# Side-chain substitutions in a nanobody against polyhydroxyalkanoic acid synthase

Our target is polyhydroxyalkanoic acid synthase from Rhodanobacteraceae.

Target sequence: MPTIDIHRPHGTTRADALETTQKIATRMSEKLGTKGHWQPGGLYTFTGPGAKGSITVGDSEIHVVVELGMMLTFMKGTIEDEIRRKLEEHFGR

Starting nanobody, numbered sequentially: ELQLVESGGGLVQAGGSLTVSCAASGRTSSIVFMAWSRQAPGKERELVAGIINYKIINYADTVKGRFTISRDNAKNTLYLQMNSLKPEDTAMYYCAAILEGRDDFDYELDYWGQGTQVTVSG

Folding the sequences together gives this model.
Amino acid sequence: MPTIDIHRPHGTTRADALETTQKIATRMSEKLGTKGHWQPGGLYTFTGPGAKGSITVGDSEIHVVVELGMMLTFMKGTIEDEIRRKLEEHFGR
Amino acid sequence: ELQLVESGGGLVQAGGSLTVSCAASGRTSSIVFMAWSRQAPGKERELVAGIINYKIINYADTVKGRFTISRDNAKNTLYLQMNSLKPEDTAMYYCAAILEGRDDFDYELDYWGQGTQVTVSG
């Protein structure tokens, strides 16, 4: 199962990163048709047609893991590029 | 429930162009992902173009620059414009879709059409 696995420093406080991650999670839900929930410990988990994954907001970094089913494997590079772009947009300088 | 019906296939000379269509009916508002797949005789089915929620598009390297996927929201119709066709593009072309709100992680797609034949001579 192909996996997108991104570690990125967030460069801000954990509280700010959690708020920003919610905005990113909303955009990912809109683009991928996924549904997700926050769990204790700064963990956002999501599932949807052909994809599932998590976003973990740590003290200094964001960890994004997306597992893709066979159909969305075709879209992996495009989806990964979009995720990296959103992280840069919201957490970049 | 969701039905997908392809049309527009036919015989075309190499270098020519053809547009195939996929009409969707039923639960069309739940569609998250649509794609065109093709299967040539004796070969595995392969995806050639895909579109997520009208926004994220990808193509197989073998068709990039020659094929254009698009979707008409008002008509619930998916299109594949194929230009500069080659004999190796000869295949049965299938429309496929994944719907919102289903955990389909272990499946390729939930819904498939019956296909339309494209034959490229030359």

Every structure here is computed rather than measured, so take each effect on binding as a prediction.

## 1. Positions 57 and 109

We begin with I to M at position 57 and L to M at position 109; predicted affinity matches the start, which remains our working design. In CDR2, residue 57 still only grazes target M75 and T78. In CDR3, methionine takes over leucine's contact with target M71.

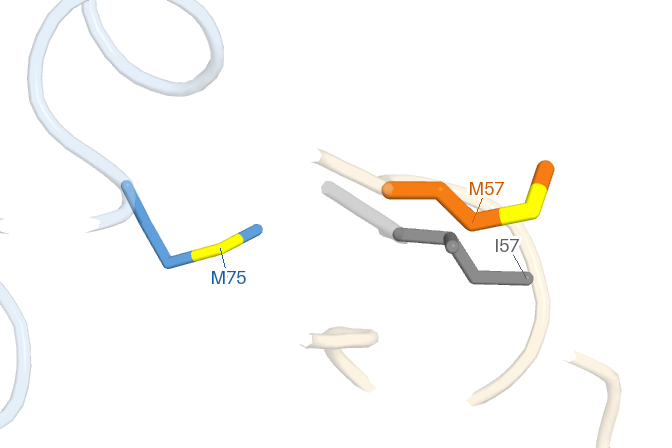
I to M at position 57 beside target M75, with the old side chain gray, the new orange and the target blue. In every panel, a dashed line is a polar contact in that particular model; the text counts only contacts that most of the models share.

## 2. Positions 104 and 109

Checked in silico, D to S at position 104 with L to M at position 109 looks like a wash. These CDR3 residues give up a faint touch on target G48, P49 and G50 and packing against target M71, respectively, so those contacts seem dispensable.

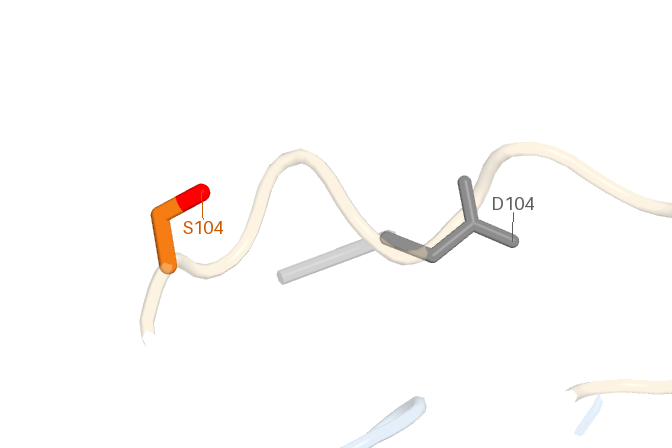
D to S at position 104, with the old binder overlaid on the new pose and no target residue near enough to draw.

## 3. Positions 57 and 58

Our model suggests that I to V at position 57 with N to I at position 58 severely hinders recognition. Binder N58 normally hydrogen-bonds to the backbone of target F74 and rests against M75. Branched isoleucine may fit poorly there, but we have no reliable pose and cannot separate the substitutions.

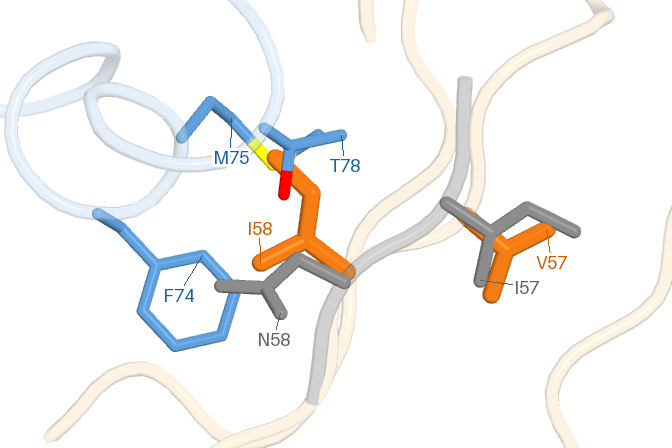
I to V at position 57 and N to I at position 58, overlaid on the earlier pose beside target F74, M75 and T78.

## 4. Position 52

With I to L at position 52, predicted binding comes out about equal to the working design's. This CDR2 residue keeps target I79 but loses L32 and M75, while binder N58 gains packing on target F74, perhaps compensating.

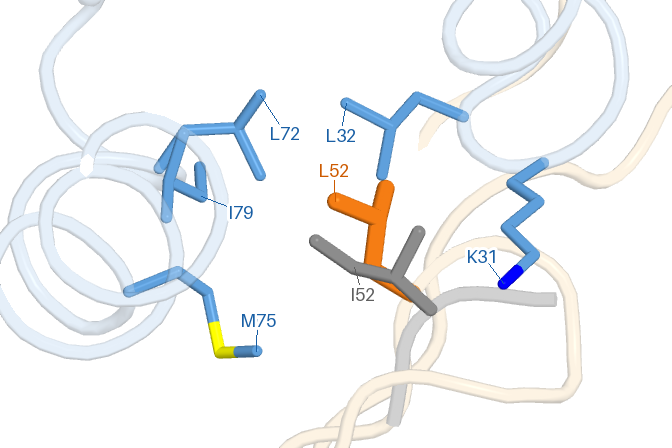
I to L at position 52 among target L32, M75 and I79.

## 5. Positions 50 and 108

When introduced together, G to I at position 50 and E to F at position 108 are predicted to impair binding badly. Beforehand, binder G50 skims target F74 and M75, and binder E108 skims target M70 and M71. Afterward, no trustworthy pose emerges. Crowding where glycine sat is plausible, though either substitution could be responsible.

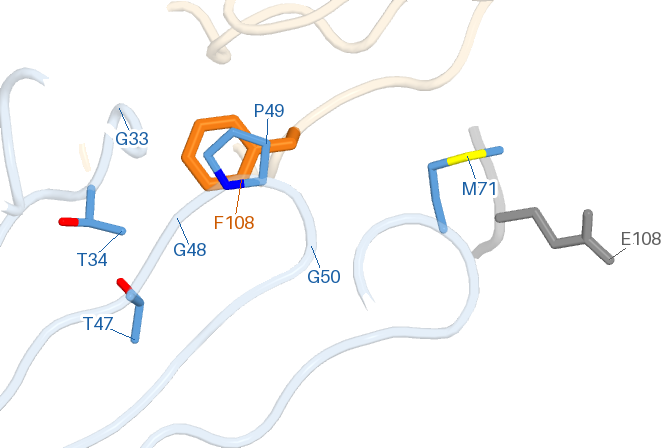
E to F at position 108, overlaid on the earlier pose near target G33, P49 and M71.

## 6. Positions 52 and 109

Compared with the working design, the binder carrying I to L at position 52 and L to Y at position 109 shows essentially unchanged computed affinity. Binder L52 holds target L32 and I79 but releases M75. The tyrosine loses target M71, again suggesting that position 109 contributes little.

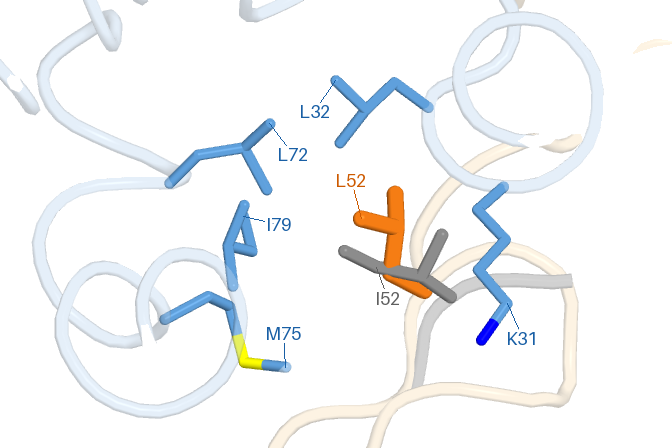
I to L at position 52 with target L32, L72, M75 and I79.

## 7. Positions 55 and 100

This variant has K to E at position 55 and E to R at position 100; predicted affinity increases. In CDR2, lysine had no lasting contact, whereas glutamate forms a salt bridge with target K31. In CDR3, arginine turns a light touch on target G33 into packing.

Meanwhile, binder D110 replaces L109 against target M71, and binder N53 loses its hydrogen bond to target K31's backbone. Pairing opposite charges is an attractive explanation, but neither substitution is tested alone. Both enter the working design.

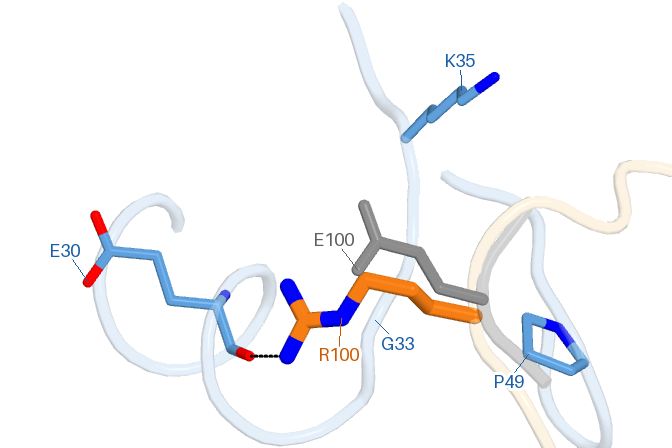
E to R at position 100 near target E30, G33, K35 and P49.

## 8. Positions 52 and 105

Checked computationally, I to Y at position 52 with F to H at position 105 looks like a downgrade. Tyrosine keeps target L32, L72 and I79 but loses M75. Histidine gives up phenylalanine's whole CDR3 contact patch, including target M1, A51 and L68. Either loss of nonpolar packing could matter, despite new contacts from binder N53 and I56.

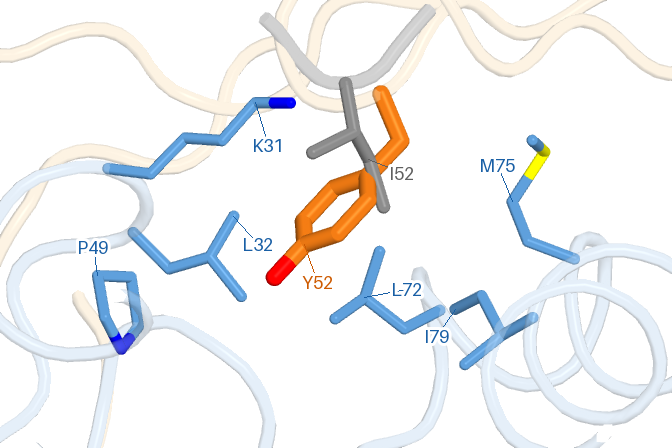
I to Y at position 52 among target L32, L72, M75 and I79.

## 9. Position 58

Our model suggests that N to V at position 58 greatly hinders recognition. Here the position is isolated, although no dependable pose results. Valine branches close to the backbone and has no polar group, so it may suit asparagine's place against target F74 and M75 poorly.

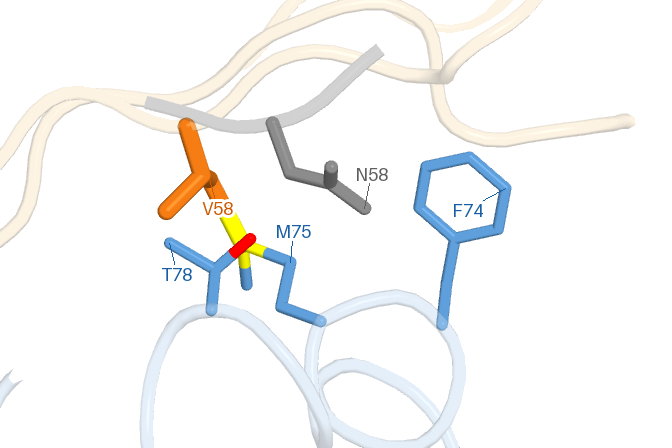
N to V at position 58 beside target F74, M75 and T78.

## 10. Positions 50 and 102

With G to Y at position 50 and R to Y at position 102, modelled binding comes out far weaker, and the pose is uncertain. Binder R102 had no stable contact, while binder G50 lay beside target F74 and M75. We again suspect bulk at position 50, without having isolated it.

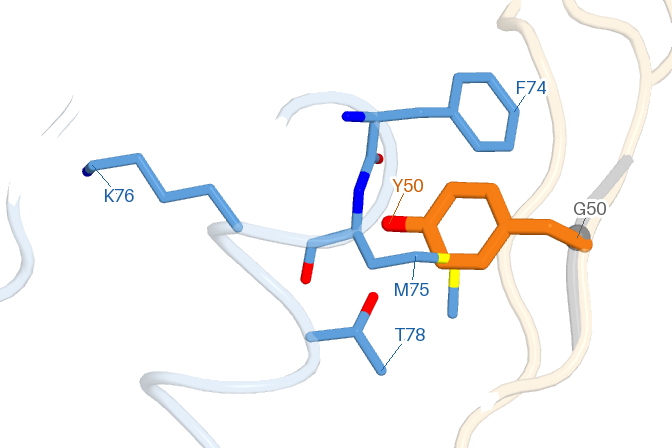
G to Y at position 50, overlaid on the earlier pose near target F74, M75, K76 and T78.

## 11. Position 33

When introduced into CDR1, F to L at position 33 impairs predicted binding. Both side chains touch target M71, L72 and M75, while binder L47 replaces D110 against M71. The contacts alone don't explain the loss; perhaps a broad ring covers this hydrophobic patch better.

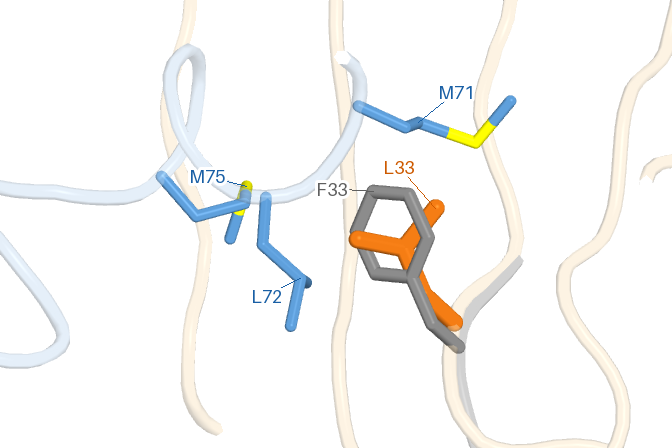
F to L at position 33 against target M71, L72 and M75.

## 12. Position 58

Relative to the working design, the binder carrying N to Y at position 58 shows a large loss of predicted affinity. No convincing pose remains to inspect, but tyrosine may be too long for asparagine's niche beside target F74 and M75.

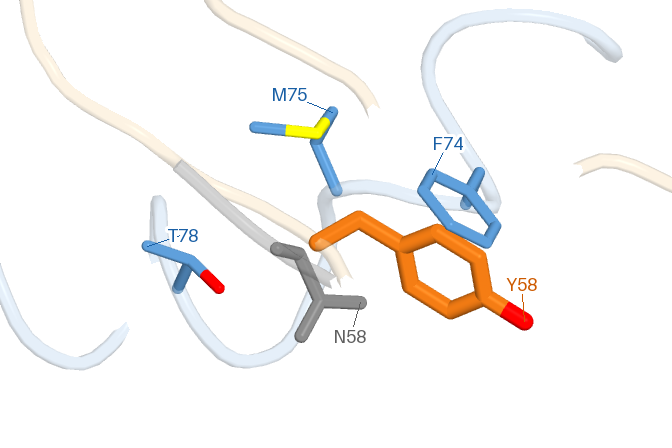
N to Y at position 58, overlaid on the earlier pose beside target F74, M75 and T78.

## 13. Positions 99 and 103

Now come L to Y at position 99 and D to K at position 103; computed affinity matches the working design, and we keep neither. Binder residue 99 still just brushes target P49, and residue 103 loses only glancing contacts with target K35 and T47. Both CDR3 positions appear peripheral here.

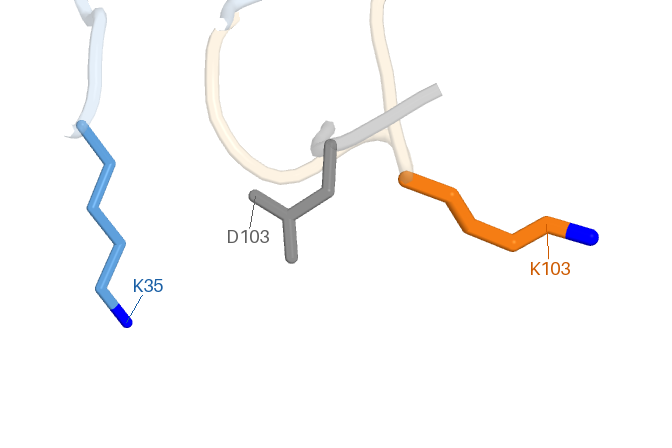
D to K at position 103 near target K35.

## 14. Position 56

Checked in silico, I to L at position 56 looks like an upgrade. This CDR2 residue keeps target T78 and now also reaches E82. Leucine branches farther from the backbone, which may seat it better along the helix. We carry it forward.

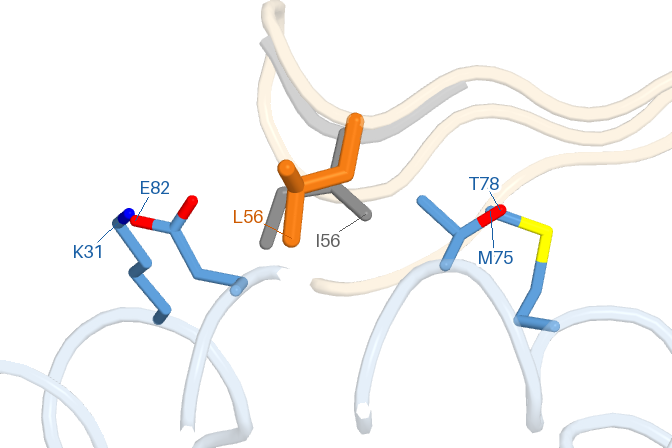
I to L at position 56 near target K31, M75, T78 and E82.

## 15. Positions 52 and 58

Our model suggests that I to L at position 52 with N to H at position 58 enhances recognition. Leucine keeps target I79 while shedding L32 and M75. Histidine still lies against target F74 and M75, but without asparagine's hydrogen bond, so that bond appears nonessential. Binder V32, N53 and A96 gain packing on target G33, K31 and M71, respectively.

Leucine alone was neutral earlier, which points toward histidine, although the background has since changed. Both join the working design.

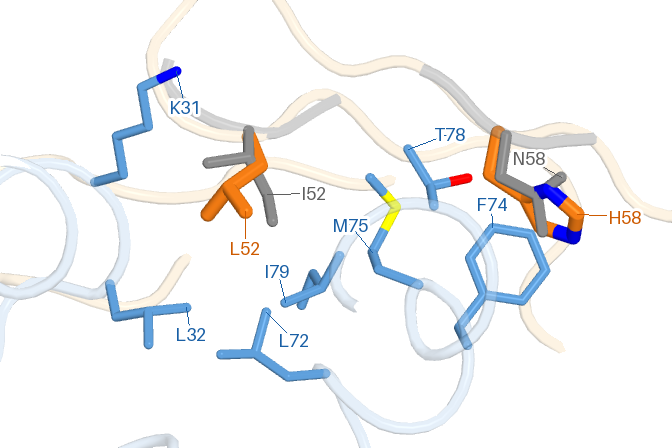
I to L at position 52 and N to H at position 58 near target L32, F74, M75 and I79.

## 16. Position 101

With G to R at position 101, predicted binding comes out weaker than for the working design. This CDR3 glycine makes a backbone-to-backbone hydrogen bond with target G33, whereas arginine holds no lasting contact. Glycine's flexibility and small size probably permit that close approach.

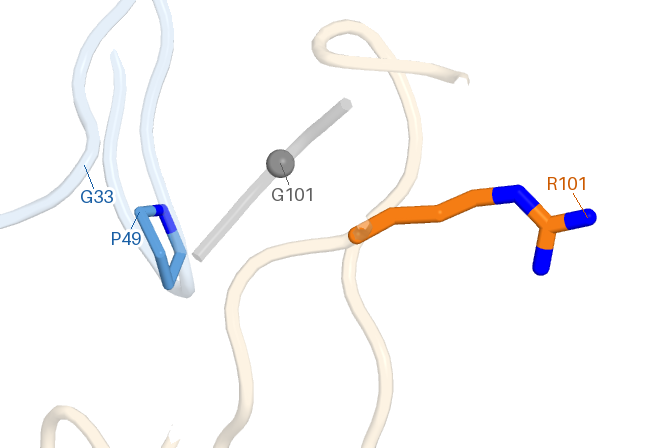
G to R at position 101 near target G33 and P49.

## What this target wants

The best design is variant 15, carrying L52, E55, L56, H58 and R100. It is predicted to bind far better than the start, with moderate confidence in its interface.

Final sequence: ELQLVESGGGLVQAGGSLTVSCAASGRTSSIVFMAWSRQAPGKERELVAGILNYELIHYADTVKGRFTISRDNAKNTLYLQMNSLKPEDTAMYYCAAILRGRDDFDYELDYWGQGTQVTVSG

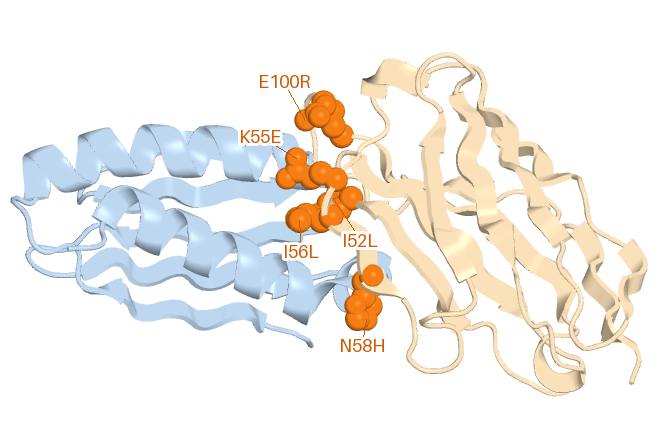
The final complex, with the target pale blue, the binder pale orange and substituted side chains as orange spheres.

The predictions favor hydrophobic cover for the target's helical surface: aromatic F33 on target M71, L72 and M75, supported by binder L47 and I98, with an aliphatic residue at position 52 against target I79 and leucine at 56 against target T78 and E82. At position 58, they favor a compact, flat, polar side chain, histidine or asparagine.

Around that core, they favor binder E55, facing target K31, together with R100, and glycine at 101 for its backbone bond to target G33. They argue against valine, tyrosine and probably isoleucine at 58, leucine at 33 and arginine at 101. More tentatively, they discourage bulk at position 50 and the pairing of Y52 with H105.